Q: Which surface of the target does the binder cover?

A: The target is a bacterial cupin type-2 domain-containing protein. The binder, a nanobody, is modelled over two strands, the loop joining them and parts of neighbouring loops. Every structure and outcome here is an in silico prediction, with binding judged from a model's assessment of the interface and never measured.

Q: Here are the sequences.

Target: MADGGMNVTKFEFKSHDSPDEVRAPDKTRVEVVRLAGFTLGRLNMEPGWRWSECVKPVVKTDSCQVSHVGYVVSGALTVRLNDGTEKTLKKGASYTIPPGHDAWVEGNERFVCIEVMSAEQYAKPA

Starting nanobody: EVKLVESGGGLVQPGGSLRLSCAASGFTFGINYMGWYRQTPGKQRDLVADILSDGAPSYGDSVKGRFTISRDNTKNTVYLQMNSLKPEDTAVYYCAAAFKDDTGTLYWGQGTQVTVSS

Folding the sequences together gives this model.
Amino acid sequence: MADGGMNVTKFEFKSHDSPDEVRAPDKTRVEVVRLAGFTLGRLNMEPGWRWSECVKPVVKTDSCQVSHVGYVVSGALTVRLNDGTEKTLKKGASYTIPPGHDAWVEGNERFVCIEVMSAEQYAKPA
Amino acid sequence: EVKLVESGGGLVQPGGSLRLSCAASGFTFGINYMGWYRQTPGKQRDLVADILSDGAPSYGDSVKGRFTISRDNTKNTVYLQMNSLKPEDTAVYYCAAAFKDDTGTLYWGQGTQVTVSS
Repeated sequence: MADGGMNVTKFEFKSHDSPDEVRAPDKTRVEVVRLAGFTLGRLNMEPGWRWSECVKPVVKTDSCQVSHVGYVVSGALTVRLNDGTEKTLKKGASYTIPPGHDAWVEGNERFVCIEVMSAEQYAKPA
Repeated sequence: EVKLVESGGGLVQPGGSLRLSCAASGFTFGINYMGWYRQTPGKQRDLVADILSDGAPSYGDSVKGRFTISRDNTKNTVYLQMNSLKPEDTAVYYCAAAFKDDTGTLYWGQGTQVTVSS
């Protein structure tokens, strides 16, 4: 799948309020919806969430190694890349975050985003 | 071994109320997530309500305003107060939990029947 072009052949509707799967790592709720070959997650992170406190103890890497593509629904998240680059993502922003980062929720508002996950489509790397 | 035990189901008339409980035991790490799902025959389980450790709740559209989820972290117990019950709420209700030590694997209870009928 070198190109990854979008081919939608089926009209589907699902709400993240009735998701196909819920994953709930520390201070986080991910509502997974699977549509027409695409997986979308709505992520909800509580105030006080920080990757290095909430996720690092489980995955045990020095920094987050996941690539993220998403859109901020509400709240604010600060992302710090391993090279020291830092950006706060706020409502209305679309973003990509490369591997090698820490992140934390700013303020007292829950951070909510939509992220694109395509686990249902992937050909596993050989 | 992790165990989730639901209670409080039963038969109730439309407009009535029930309170479900689910107690968690047998876990090694703290509980991050507790939730209630429901299932009617031939259908997949639907999220009814869930709640994170800080008490922040979330509700499915069909129950918002009628159901209230809460948790008692000292008892490792989640509750679902169901008010203004409708025949459409008839289902088996399942408790779910996730623990702080993984990426959110859900553990399930055996379920408790709720029947709303005159």

How do they meet?

A: Numbering runs sequentially along each chain, without an antibody scheme, and residues are the binder's unless marked as the target's. Among the binding loops, CDR1 uses Asn32 to hydrogen-bond to the backbone of target Ala24, Pro25 and Lys27. In CDR2, Asp50 forms a salt bridge with target Arg29, and in CDR3, Lys100 rests against target Asp26.

Q: What does Tyr33→Asp + Asp54→Phe do?

A: It is predicted to be severely damaging. Tyr33 in CDR1 lies against target Val22, Ala24 and Arg29, while Asp54 in CDR2 sits near the like charge of target Glu46. The variant cannot be placed reliably, so its contacts are unknown, but a small charged residue may be a poor replacement for the tyrosine ring.

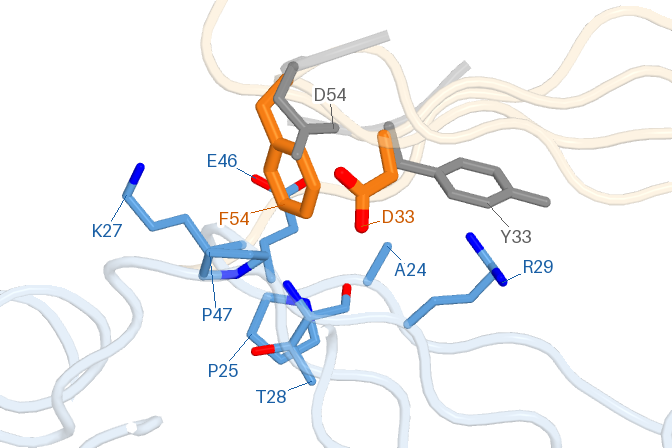
Tyr33→Asp + Asp54→Phe overlaid on the earlier pose, with old side chains gray, new ones orange and target residues, including Ala24, Arg29 and Glu46, blue. Only one of the repeated predictions is pictured each time, with dashes for its possible hydrogen bonds; the text follows the consensus of the predictions, so the two can differ.

Q: Returning to the start, what about Leu52→Phe + Asp101→Tyr?

A: Predicted affinity increases, and this becomes the working design. Phe52 in CDR2 keeps leucine's contacts with target Thr28, Arg29 and Glu46 and adds target Lys27. In CDR3, Asp101 only grazes target Val58, whereas Tyr101 sits against target Pro57. The binder shifts, bringing Asp54 into a salt bridge with target Lys27 but losing some other contacts. Either ring may help by covering more surface.

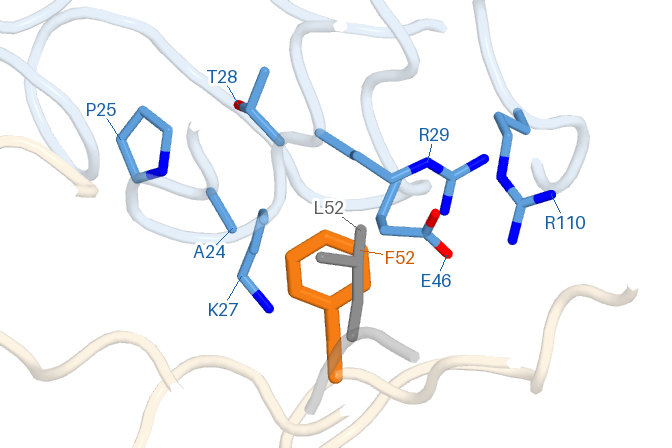
Leu52→Phe beside target Lys27, Thr28, Arg29 and Glu46.

Q: And Thr103→Val + Leu106→Phe, in CDR3?

A: This step is predicted to diminish binding sharply. Beforehand, the backbone of Thr103 hydrogen-bonds to target Arg23, and Leu106 meets target Val22. No dependable arrangement emerges afterwards, leaving the cause open.

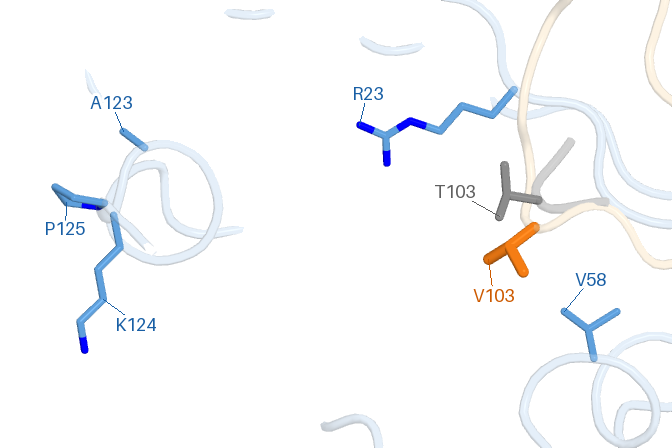
Thr103→Val near target Arg23 and Pro125.

Q: How does Pro57→Asp + Ala98→Val fare?

A: It is predicted to bind far more weakly. Position 57 in CDR2 still skims target Arg110, and position 98 in CDR3 still meets target Ala24. However, polar links to target Lys27, Arg110 and Arg23 disappear. Losing proline's rigidity or adding valine's bulk may disturb the loops.

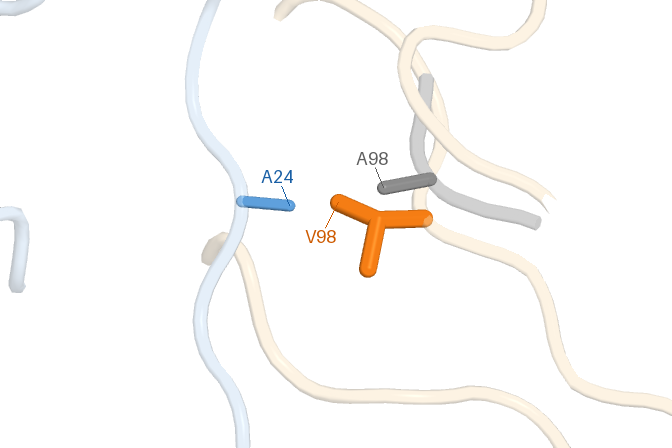
Ala98→Val beside target Ala24.

Q: What about Tyr33→Phe + Tyr101→Arg?

A: Predicted affinity decreases. Phe33 keeps target Arg29 but loses target Ala24, and position 101 trades packing against target Pro57 for a hydrogen bond from its backbone to target Asp26. Asn32 gains hydrogen bonds, but the lost packing and a broken Asp54 salt bridge may outweigh them.

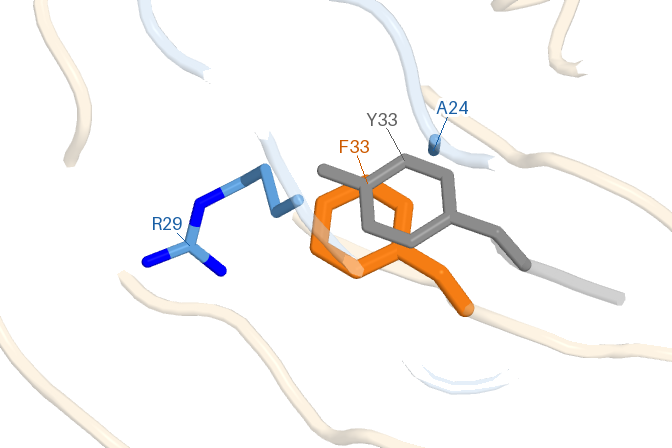
Tyr33→Phe beside target Ala24 and Arg29.

Q: And Tyr33→Leu + Gly104→Tyr?

A: The pair is predicted to be damaging. Leu33 preserves tyrosine's contacts. Tyr104 in CDR3 keeps glycine's backbone hydrogen bond with target Ala24 and adds packing there and against target Pro25 and Val58. Its bulk may displace neighbours, since Phe52, Asp54 and Thr103 all lose interactions.

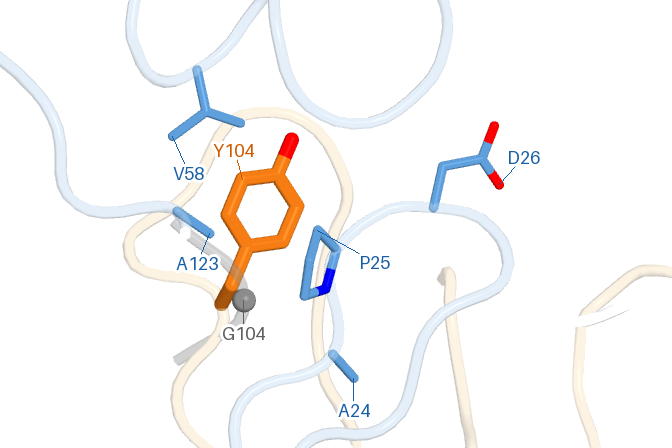
Gly104→Tyr among target Ala24, Pro25 and Val58.

Q: What follows from Asn32→Tyr + Pro57→Trp?

A: Predicted affinity decreases steeply. In the working design, Asn32 lies against target Asp26 and Pro57 hardly reaches target Arg110. The large rings may not fit, although the variant's placement is too uncertain to tell.

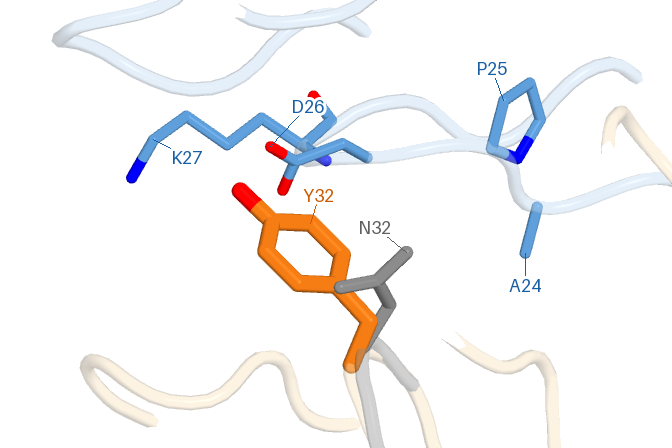
Asn32→Tyr overlaid on the earlier pose, near target Ala24 through Lys27.

Q: What about Tyr33→Leu + Asp54→Ser?

A: This is predicted to boost binding, and both substitutions join the working design. Leu33 still meets target Ala24 and Arg29. Position 54 exchanges its salt bridge with target Lys27 for a hydrogen bond to target Glu46, and Asn32 regains bonds to the target loop's backbone. A neutral hydroxyl may suit the nearby acid better, but neither change is isolated.

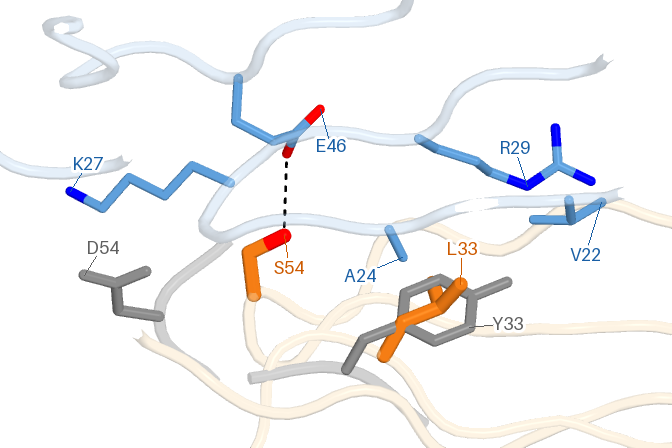
Tyr33→Leu + Asp54→Ser near target Ala24, Lys27, Arg29 and Glu46.

Q: From there, Phe52→His + Ser54→Arg?

A: The variant is predicted to bind much more weakly. His52 loses phenylalanine's contact with target Arg29. Arg54 finds no stable partner where serine bonds to target Glu46, so an opposite charge does not guarantee a salt bridge. Asn32 also loses some hydrogen bonds.

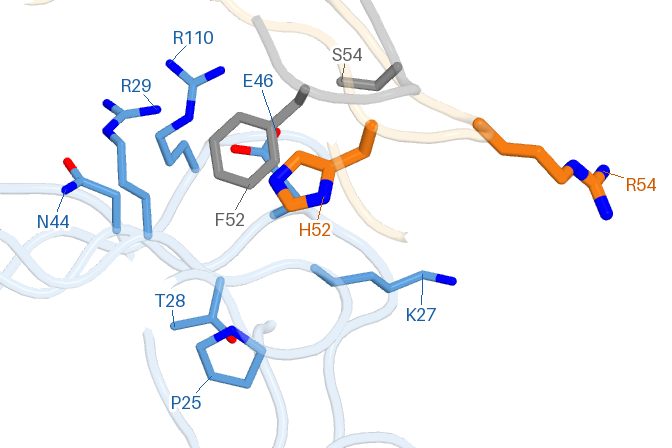
Phe52→His + Ser54→Arg near target Lys27, Arg29 and Glu46.

Q: How about Tyr101→Leu + Thr103→Trp?

A: It is predicted to diminish binding. Leu101 retains the contact with target Pro57, while Trp103 extends threonine's contact with target Pro125 to target Ala123 and Lys124. These contacts do not explain the decline.

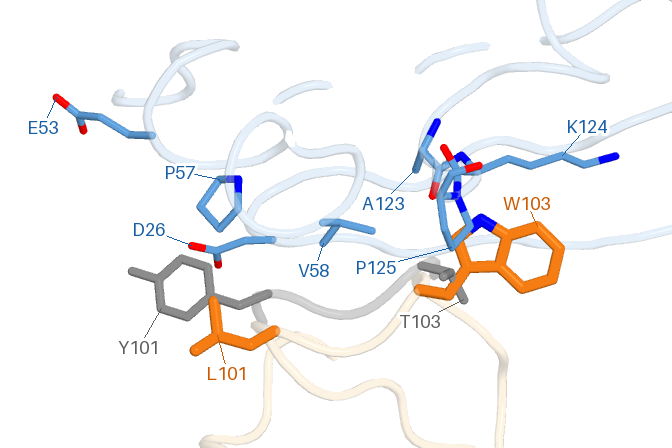
Tyr101→Leu + Thr103→Trp near target Pro57, Ala123, Lys124 and Pro125.

Q: And Asn32→Tyr + Ser58→Tyr?

A: This step is predicted to be highly damaging, and yields no trustworthy placement. Ser58 in CDR2 merely brushes target Arg29, but Asn32 bonds to the backbone of target Ala24, Pro25, Lys27 and Thr28. Tyrosine probably cannot imitate that compact amide, though either substitution could contribute.

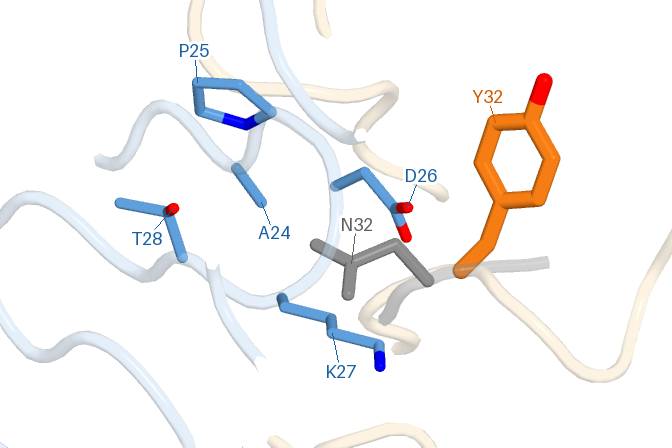
Asn32→Tyr overlaid on the earlier pose, near target Ala24 through Thr28.

Q: What does Phe52→Leu + Leu106→Val do?

A: Predicted affinity decreases. Leu52 keeps target Glu46 but lets go of target Lys27, Thr28 and Arg29, while position 106 only grazes target Val22 either way. Leucine may give up the ring's packing without offering polar character in return.

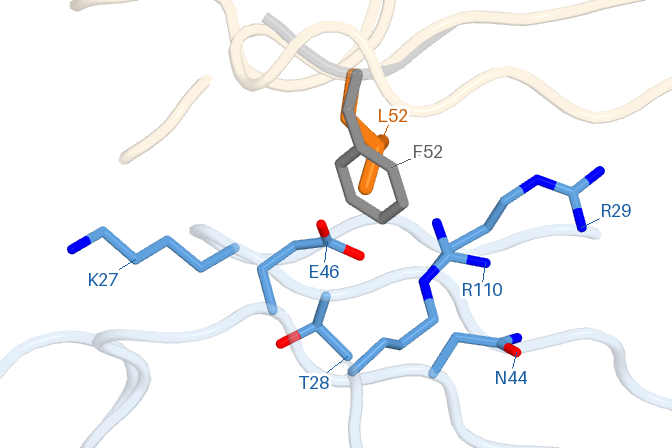
Phe52→Leu beside target Lys27, Thr28, Arg29 and Glu46.

Q: And Asn32→Lys + Phe52→Gln?

A: The pair is predicted to diminish binding greatly. It replaces both the amide that bonds to the target loop and the ring beside it, and the resulting complex is too uncertain to read. Lysine may be too long for asparagine's role.

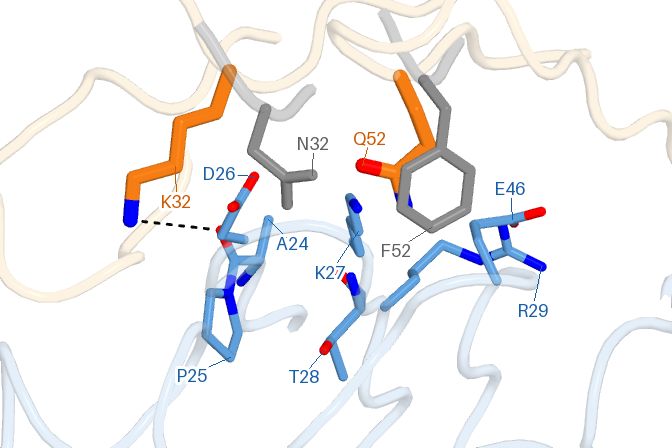
Asn32→Lys + Phe52→Gln near target Ala24 through Arg29 and Glu46.

Q: What about Phe52→Arg + Thr103→Trp?

A: It is predicted to bind far more weakly, with no reliable binding geometry. Arginine might be repelled by target Lys27 and Arg29, which Phe52 touches, while tryptophan adds bulk where Thr103 meets target Pro125.

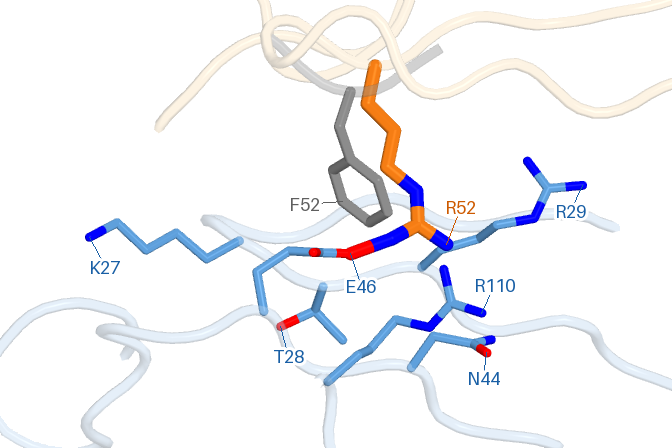
Phe52→Arg near target Lys27, Arg29 and Glu46.

Q: How does Phe52→Gln + Tyr59→His fare?

A: It is predicted to be advantageous, and becomes the working design. Of the ring's partners, Gln52 keeps only target Glu46, and position 59 in CDR2 has no lasting contact before or after. Asn32 and Leu33 lose interactions too, so the contacts do not explain the gain. Glutamine is evidently acceptable here, which casts suspicion on Lys32 in its earlier pairing.

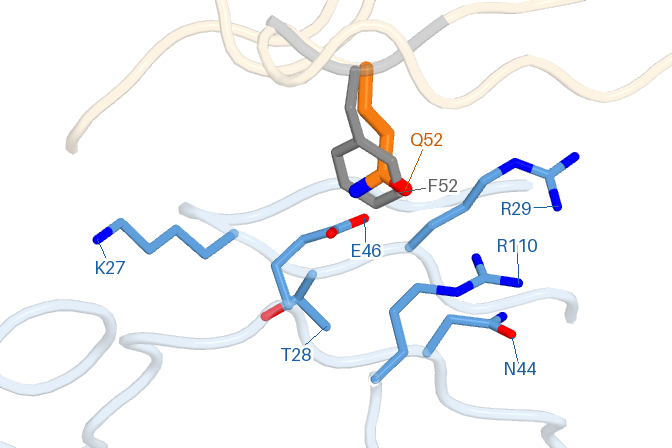
Phe52→Gln beside target Lys27, Arg29 and Glu46.

Q: And Gln52→His + Lys100→Arg?

A: Predicted affinity decreases sharply. Position 52 leaves target Glu46 and bonds to the backbone of target Pro25 and Thr28, while Arg100 adds a salt bridge to lysine's contact with target Asp26. Asp50 loses packing against target Arg29, but the contacts offer no clear reason for so large a drop.

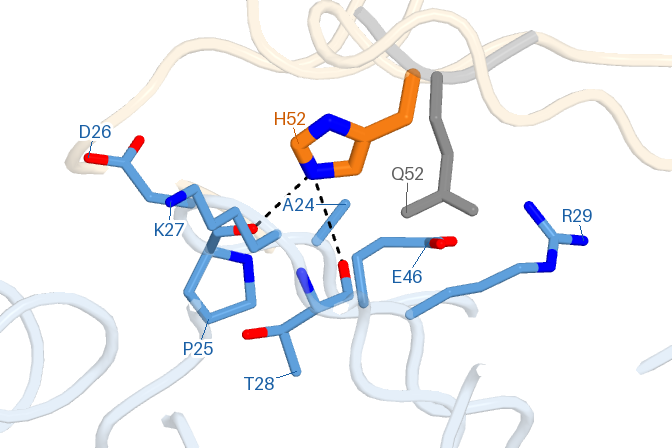
Gln52→His near target Pro25, Thr28 and Glu46.

Q: What about Ser58→Asn + Asp102→Arg?

A: This is predicted to be very damaging. Asn58 keeps serine's hydrogen bond to target Arg29 and adds packing, while position 102 in CDR3 moves its glancing contact from target Val58 to target Pro125. The binder shifts, separating Gln52 from target Glu46 and Ala98 from target Ala24, which may account for the loss.

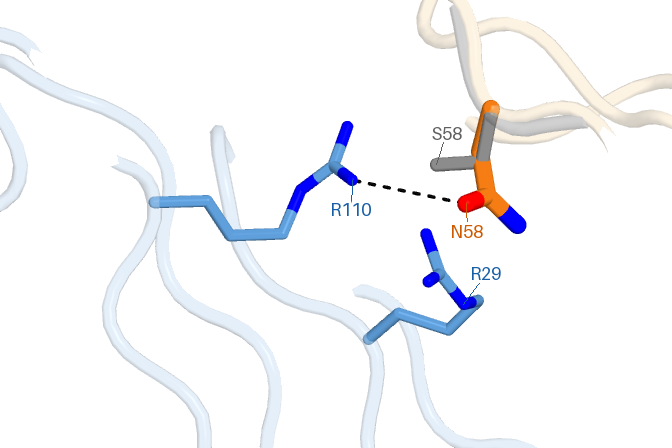
Ser58→Asn near target Arg29 and Arg110, with the old binder overlaid on the new pose.

Q: Which design ranks highest overall?

A: The one carrying Tyr33→Leu + Leu52→Gln + Asp54→Ser + Tyr59→His + Asp101→Tyr. It is predicted to bind far more tightly than the start, with a confidently modelled interface.

Its sequence: EVKLVESGGGLVQPGGSLRLSCAASGFTFGINLMGWYRQTPGKQRDLVADIQSSGAPSHGDSVKGRFTISRDNTKNTVYLQMNSLKPEDTAVYYCAAAFKYDTGTLYWGQGTQVTVSS

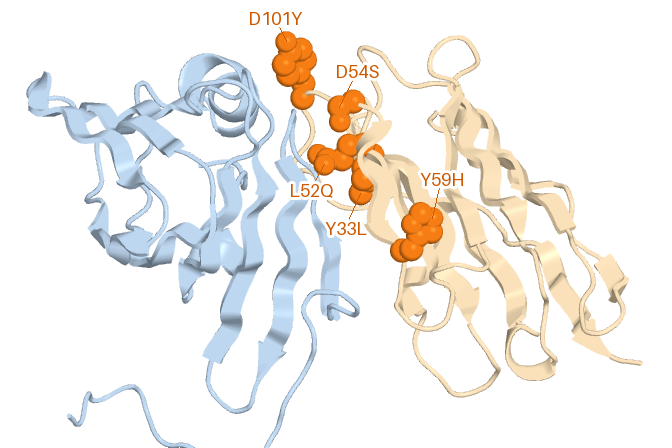
The final complex, with the target pale blue, the binder pale orange and side chains that differ from the start as orange spheres.

Q: What does this target want from a binder?

A: The predictions favor a close fit around target Ala24, with hydrogen bonds from Asn32 and the Gly104 backbone and nonpolar packing from Leu33 and Ala98. Acidic Asp50 and small, polar Ser58 hold target Arg29. Lys100, aromatic Tyr101 and Thr103 cover target Asp26, Pro57 and Pro125, respectively. Near target Glu46, the favored choices are glutamine or phenylalanine at binder position 52 and serine at 54.

They disfavor variants with large replacements for Asn32, aspartate at 33, histidine or arginine at 52, or bulky rings at 103 and 104. Because substitutions come in pairs, these individual preferences remain inferences, and extra contacts alone do not ensure tighter predicted binding.